Engineer: The target is a DUF3467 domain-containing protein from Rhodobacterales: MSDGTTTGTVDWNDDDMATNFANVVNIQGTREQIELFFGTNRTWNLGEGSNVRVDLTNRMILTPHAAKRLNSILTGVVREYETRHGPLTTDES

The starting binder is an antibody Fv: VH: QVQLQESGPGLVKPSQTLSLTCSFSGFSLSSIGNGVGWIRQPSGKGLEWLAHIDWRDDKVYNPSLKSRLTISKDTSKNQVSLKITSVTAADTAVYFCAHDDVIFGISDYWGQGTLVTVSS VL: DIQMTQSTSSLSASVGDRVTITCRASQSILELLNWYQQKPGKAVKLLIYYADELQSGVPSRFSGSGSGTDYTLTISSLQQEDFATYFCQQALVYPRTFGQGTKLEIK

The two are predicted to dock like this:
Amino acid sequence: MSDGTTTGTVDWNDDDMATNFANVVNIQGTREQIELFFGTNRTWNLGEGSNVRVDLTNRMILTPHAAKRLNSILTGVVREYETRHGPLTTDES
Amino acid sequence: QVQLQESGPGLVKPSQTLSLTCSFSGFSLSSIGNGVGWIRQPSGKGLEWLAHIDWRDDKVYNPSLKSRLTISKDTSKNQVSLKITSVTAADTAVYFCAHDDVIFGISDYWGQGTLVTVSS
Amino acid sequence: DIQMTQSTSSLSASVGDRVTITCRASQSILELLNWYQQKPGKAVKLLIYYADELQSGVPSRFSGSGSGTDYTLTISSLQQEDFATYFCQQALVYPRTFGQGTKLEIK
């Protein structure tokens, strides 16, 4: 809602924001950019011999600076989550 | 243009409950990314962060005071309130409210503060 | 809690001087560090976030730097209106915590 001459708060506009669930994240980087791949693993309950299938829904491309800031913020948010709800483990059972 | 104004009782007796109101304009607590935090400053001392409430009604309290603090919002009135129970002289301070950009994690606009004195 | 320390409580300087204010965290805060300016009778103003990002509307003579536990705010050419108290604040975890403040007095 900013008219471009106001230096007030950031106006976060979510009118066209997509919402997606992801339980798989993969990250690839080059010197110029860092890519986040988001998706869902839909094969966790299949029997023996099944290939793992991940349906990718989103790719976000970040500058290295933006990715570094994401790492810092995410570290803080995860620490706060664990303070409130107990330790997380990433070795899924 | 974001503006925040604190209001409070000025003087509170020990053991009573201190009630503070932040009235604001220029943003809405129904809109994504907005929050209001409370910070206090005893005379000649540093700033102490107290509590925060955001547009989702998510509330975070300073653990050292959590049992005595209650934060709430009235989105339709553009107000946030903070209550501190069982006050002592240690609660004497200038109390500020501030707009928080929850996505950036910053307190980008502050009120001018209101002095609360706890005295028998 | 993460403690923030500003070892200098008061500084005196002249208009035109380069001024540096320091801030130390008790543990690494991953550059999630904000700087605020407090003037008597006025609302506190955010100057710098993410250690080195200048808030909109803040003069370019202000800059921030640092990493890990050690951070600085620099005013490259001090102006009359820069008389104020400056606070650092960590934004990594709750509770948010502030340095004690550095009062800048202009001669």
């Amino acid at each position: 809602m900013s008219d471009g001459t106001t230096t007030g708060t950031v106006d976060w506009n979510d009118d066209d924001m997509a919402t997606n669930f992801a339980n798989v994240v993969n990250i690839q980087g080059t010197r110029e950019q860092i890519e986040l791949f988001f998706g869902t693993n839909r094969t966790w309950n299949l029997g023996e011999g099944s290939n793992v299938r991940v349906d990718l829904t989103n790719r976000m491309i970040l500058t290295p600076h933006a990715a570094k800031r994401l790492n810092s913020i995410l570290t803080g948010v995860v620490r706060e989550y664990e303070t409130r709800h107990g330790p997380l483990t990433t070795d899924e059972s | 243009q974001v503006q925040l104004q604190e209001s409070g009782p000025g003087l509170v007796k020990p053991s009573q409950t201190l009630s503070l109101t932040c009235s604001f304009s220029g943003f809405s607590l129904s809109s994504i990314g907005n929050g209001v935090g409370w910070i206090r400053q005893p005379s000649g001392k540093g700033l102490e962060w107290l509590a925060h409430i955001d547009w989702r009604d998510d509330k975070v309290y300073n653990p050292s005071l959590k049992s005595r603090l209650t934060i709430s919002k009235d989105t339709s009135k553009n107000q946030v309130s903070l209550k501190i129970t069982s006050v002592t002289a240690a609660d004497t301070a200038v109390y500020f409210c501030a707009h928080d950009d929850v996505i950036f994690g910053i307190s980008d606009y502050w009120g001018q503060g209101t002095l609360v004195t706890v005295s028998s | 809690d993460i403690q923030m320390t500003q070892s200098t409580s008061s500084l005196s300087a002249s208009v035109g001087d380069r001024v540096t204010i320091t801030c130390r965290a008790s543990q690494s805060i991953l550059e999630l560090l904000n700087w605020y300016q407090q003037k008597p009778g006025k609302a506190v103003k955010l100057l710098i976030y993410y250690a080195d990002e200048l808030q909109s509307g803040v003069p370019s003579r202000f800059s921030g730097s640092g990493s890990g536990t050690d951070y600085t705010l620099t005013i490259s050419s001090l102006q009359q209106e820069d008389f104020a108290t400056y606070f650092c604040q960590q934004a990594l975890v709750y509770p948010r915590t502030f340095g004690q403040g550095t009062k800048l007095e202009i001669k």

How does it sit?

Analyst: All structures and binding outcomes here are computed, not measured. H: and L: mark the binder's heavy and light chains, each numbered sequentially; target residues have no prefix.

The heavy chain covers a target loop from G8 to M17, with H:I32, H:D101, H:I103 and H:F104 gathered around W12. The light chain lies along a helix from R69 to E80, where L:E53 forms a salt bridge with R69.

Engineer: The first round is H:G105R, at a CDR-H3 glycine with no stable target contact. Should it bind worse than the start?

Analyst: No, it should bind better, and it becomes the parent sequence. Arginine only grazes I73, G76 and V77, but L:Y50 gains hydrogen bonds to S72 and the K68 and R69 backbones. The benefit may be partly indirect.

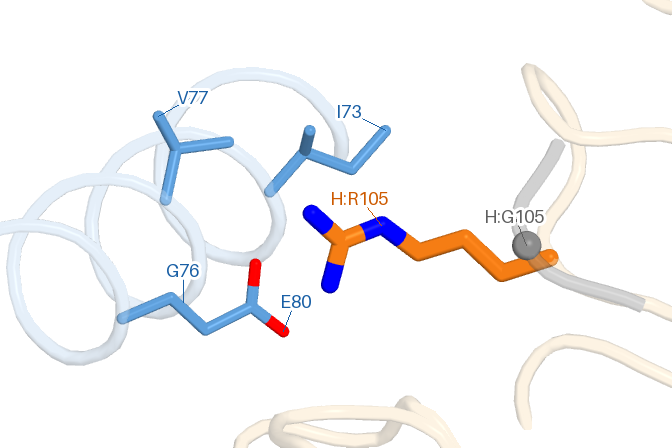
H:G105R is shown with I73, G76, V77 and E80, with the old residue gray, the new orange and the target blue. In every panel, a dashed line is a polar contact in that particular model; the text goes by what most predictions agree on, which may be fewer bonds.

Engineer: In CDR-L1, L:L30 rests against S72 and T75, its backbone hydrogen-bonded to S72. Does L:L30N hold the target more firmly?

Analyst: No, less firmly in the prediction, so leucine stays. Asparagine keeps the S72 contacts but loses T75, suggesting that leucine's nonpolar reach matters. Elsewhere, an H:D58 salt bridge with R84 and the L:Y50 bond to K68 disappear.

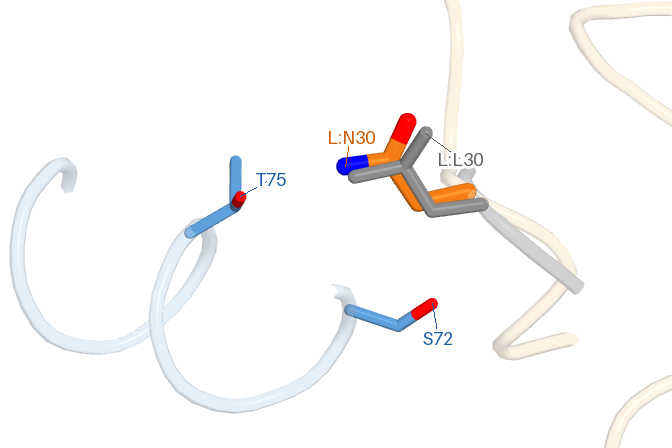
L:L30N is shown with S72 and T75.

Engineer: H:I103 in CDR-H3 lies against W12. Does H:I103F weaken or strengthen the association?

Analyst: It is predicted to strengthen it, and is carried forward. The partner is still W12, but a flat aromatic ring probably fits the indole better than a branched chain does.

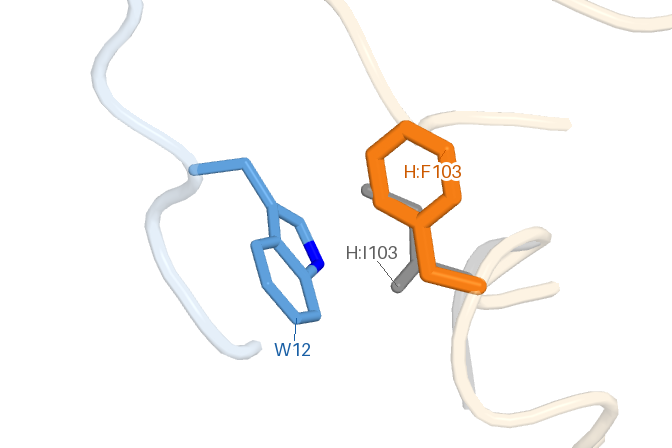
H:I103F is shown with W12.

Engineer: H:I32 in CDR-H1 now touches W12 and D14. Should H:I32L bind worse than the parent sequence?

Analyst: No, it should bind about the same, so isoleucine stays. Leucine touches the same residues, and the different branching seems unimportant.

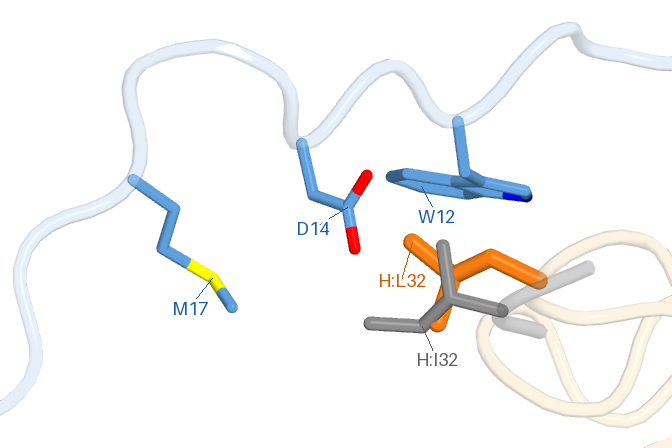
H:I32L is shown with W12, D14 and M17.

Engineer: L:L92 in CDR-L3 covers G76. Does L:L92K leave the target more firmly bound?

Analyst: No, less firmly as modelled, and it is dropped. Lysine still covers G76 but brings a positive charge near R79, which probably repels it.

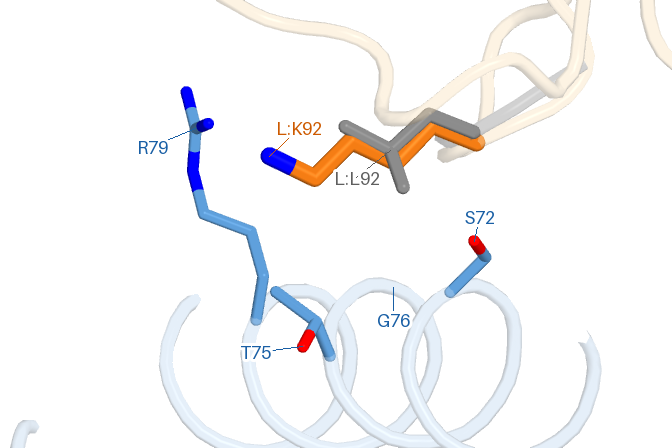
L:L92K is shown with S72, T75, G76 and R79.

Engineer: H:Y109 in CDR-H3 leans on T9. Does H:Y109Q weaken or strengthen binding?

Analyst: Neither, by prediction, so tyrosine remains. Glutamine rests on T7 instead, while H:H99 leaves T9 and L:Y50 loses its S72 bond. This end of the target loop appears to accept different arrangements.

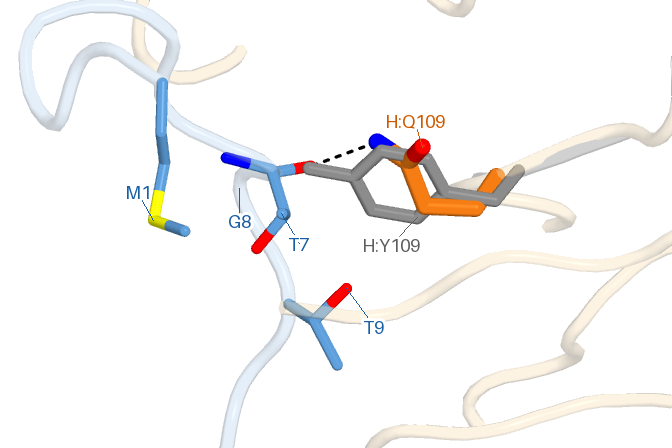
H:Y109Q is shown with M1, T7, G8 and T9.

Engineer: H:I32N makes the residue touching W12 and D14 polar. Should that bind worse?

Analyst: No, expected binding is about the same, and the parent sequence stands. Asparagine still lies against W12 and hydrogen-bonds to its backbone and to D14, while H:Y109 loses its packing with T9. The new bonds may offset the lost nonpolar contact.

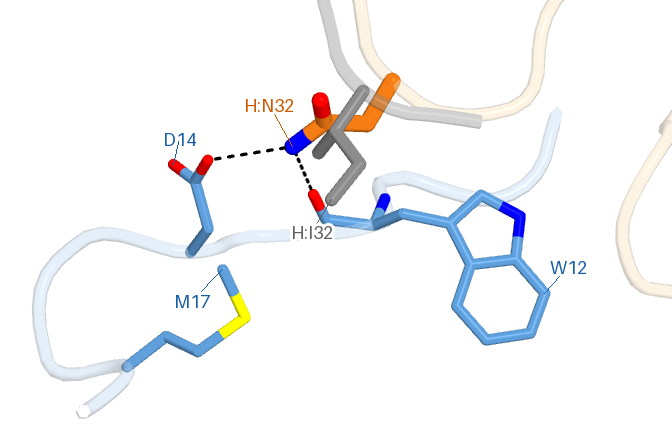
H:I32N is shown with W12, D14 and M17.

Engineer: H:F103V removes the ring lying on W12. Is the target held more firmly?

Analyst: No, the predicted hold is looser, so phenylalanine stays. Valine still reaches W12, but packing is lost between H:D101 and W12, H:I32 and D14, and L:V93 and E80. New contacts along the helix apparently do not compensate. Phenylalanine outranks both isoleucine and valine, suggesting that W12 favors a broad aromatic partner.

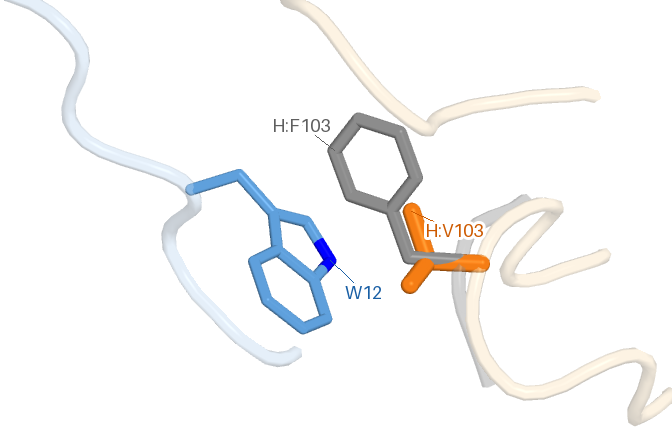
H:F103V is shown with W12.

Engineer: H:R105 now rests against I73. Does H:R105S weaken or strengthen the association?

Analyst: It weakens the modelled association, so arginine is kept. Serine makes no lasting target contact, and the L:Y50 bond to S72 and the L:V93 contact with E80 go. Like glycine, it is probably too short to reach the helix.

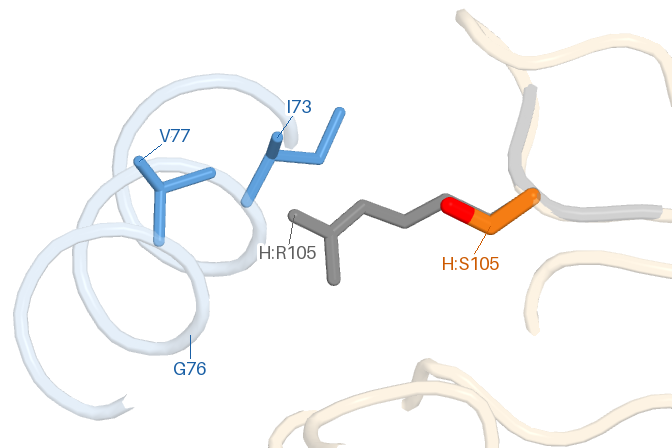
H:R105S is shown with I73, G76 and V77.

Engineer: L:Y94 in CDR-L3 meets E80 through packing and a backbone hydrogen bond. Should L:Y94F bind worse?

Analyst: No, it should bind about equally, and tyrosine stays. Phenylalanine preserves those interactions, so the hydroxyl looks dispensable.

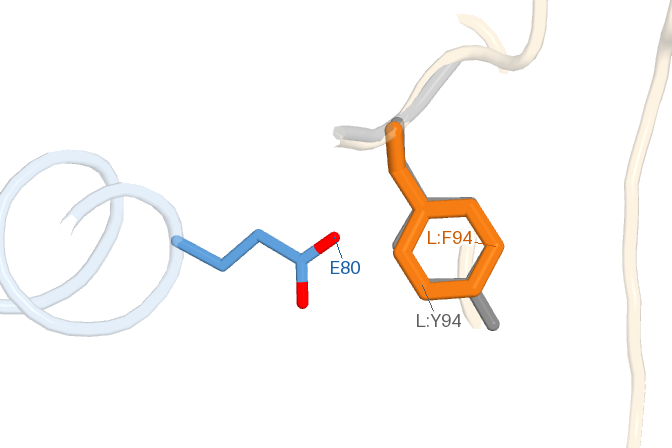
L:Y94F is shown with E80.

Engineer: H:V60 in CDR-H2 only brushes R84. Does H:V60W hold the target more firmly?

Analyst: Yes, more firmly in the prediction, and the replacement joins the parent sequence. Tryptophan lies against E80 and R84. The H:K59 backbone gains a hydrogen bond to R84, H:R105 forms a salt bridge with E80, and L:L92 reaches T75. The large ring plausibly fills a gap and steadies the polar contacts around it.

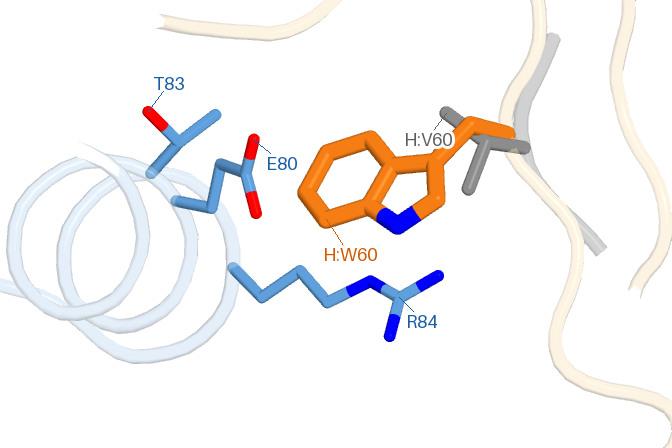
H:V60W is shown with E80, T83 and R84.

Engineer: Next door, H:K59P changes the residue whose backbone bonds to R84. Does it weaken or strengthen binding?

Analyst: Neither, as computed, so lysine remains. Proline keeps the bond, which presumably uses the carbonyl and needs no lysine side chain. L:E53 gains packing with R69, while L:Y50 loses its S72 bond and L:L92 leaves T75.

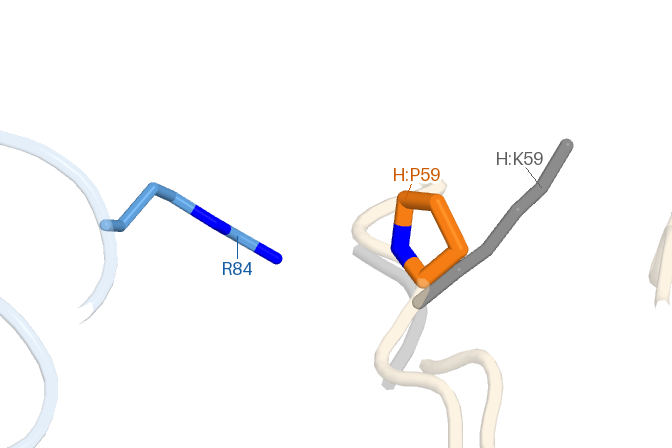
H:K59P is shown with R84.

Engineer: H:D101 in CDR-H3 both touches and hydrogen-bonds to W12. Should H:D101Y bind worse?

Analyst: Yes, it is predicted to bind worse, so aspartate stays. Tyrosine instead contacts V10 and bonds to its backbone, while H:F104 loses V10 and contacts along the helix reshuffle. The likely cost is giving up W12 and displacing a neighbor.

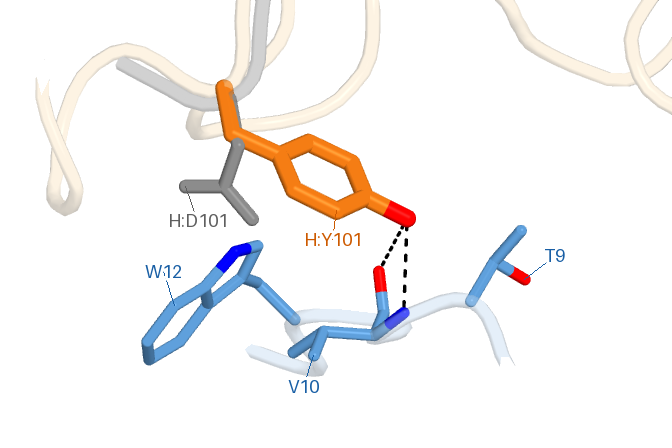
H:D101Y is shown with T9, V10 and W12.

Engineer: With H:W60 present, L:Y94 simply rests against E80. Does L:Y94F give a firmer hold in this setting?

Analyst: No, the expected hold is just as firm, and tyrosine again stays. Phenylalanine keeps that packing and adds a backbone bond to E80; L:V93 gains G76 as L:L92 loses T75. Either ring seems adequate.

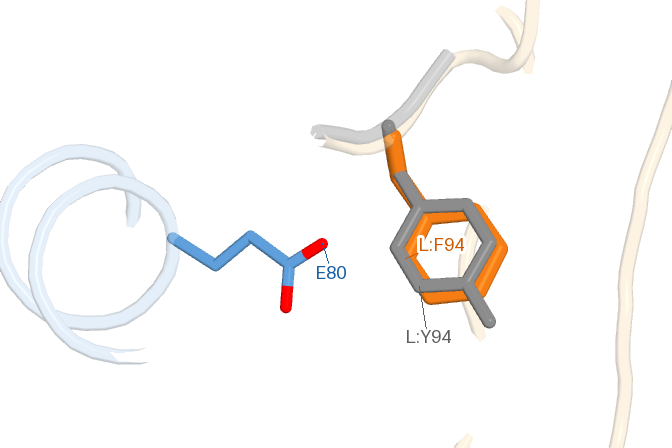
L:Y94F is shown with E80.

Engineer: H:D108 in CDR-H3 just skims T9. Does H:D108N weaken or strengthen the association?

Analyst: It is predicted to do neither, and is not kept. Asparagine skims G8 instead, H:Y109 picks up T6, and L:L92 loses T75. The charge probably matters little at such a marginal contact.

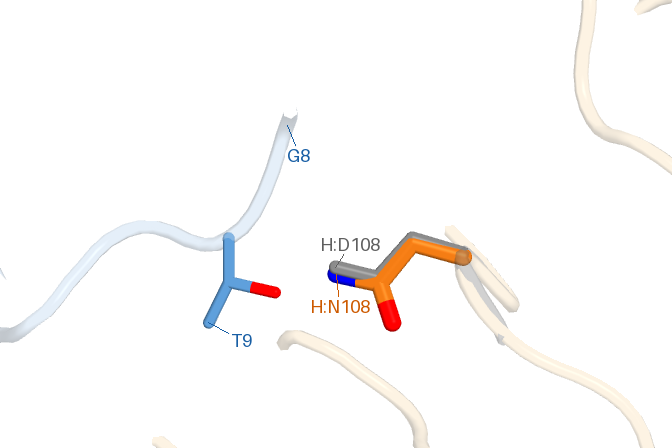
H:D108N is shown with G8 and T9.

Engineer: In the parent sequence, L:L92 covers T75 and G76. Should L:L92Y bind worse?

Analyst: No, it should bind about the same, so leucine stays. Tyrosine covers the same patch and hydrogen-bonds to R79, while L:V93 gains G76. The added bond may merely replace one with water.

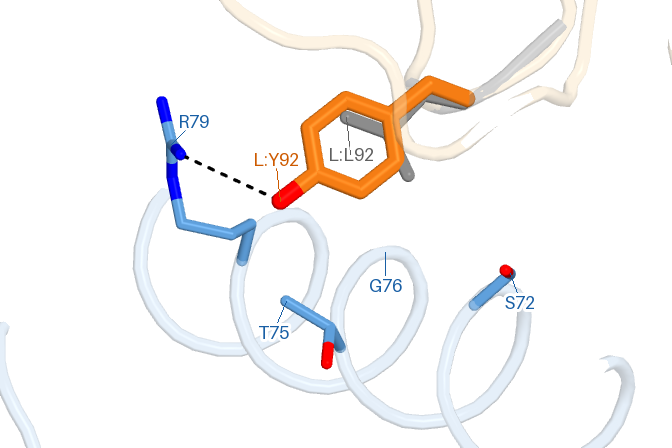
L:L92Y is shown with S72, T75, G76 and R79.

Engineer: Which design is best overall?

Analyst: The one carrying H:G105R, H:I103F and H:V60W. Its predicted binding is far better than the start's, though confidence in the modelled interface is moderate.

Its sequence is: VH: QVQLQESGPGLVKPSQTLSLTCSFSGFSLSSIGNGVGWIRQPSGKGLEWLAHIDWRDDKWYNPSLKSRLTISKDTSKNQVSLKITSVTAADTAVYFCAHDDVFFRISDYWGQGTLVTVSS VL: DIQMTQSTSSLSASVGDRVTITCRASQSILELLNWYQQKPGKAVKLLIYYADELQSGVPSRFSGSGSGTDYTLTISSLQQEDFATYFCQQALVYPRTFGQGTKLEIK

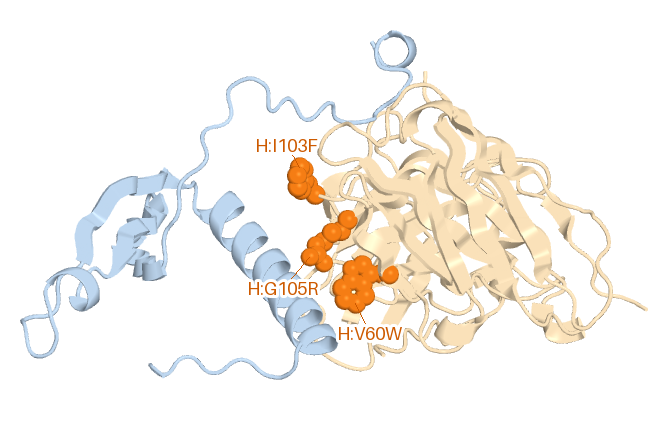
The final complex is shown with the target pale blue, the binder pale orange and side chains that differ from the start as orange spheres.

Engineer: What does this target want from a binder?

Analyst: On the loop, the predictions favor surrounding W12 with an aromatic ring at H:103 and a small hydrogen-bonding aspartate at H:101. On the helix, they favor a long, positive arginine at H:105 reaching I73 and E80, a large ring at H:60 against E80 and R84, and nonpolar leucine at L:30 over S72 and T75. L:92 accepts leucine or tyrosine.

They disfavor short side chains at H:103 and H:105, bulky tyrosine at H:101, polar asparagine at L:30, and a positive charge at L:92 beside R79. The replacements tried at H:32, H:59, H:108, H:109 and L:94 leave predicted binding about level, even where they add hydrogen bonds.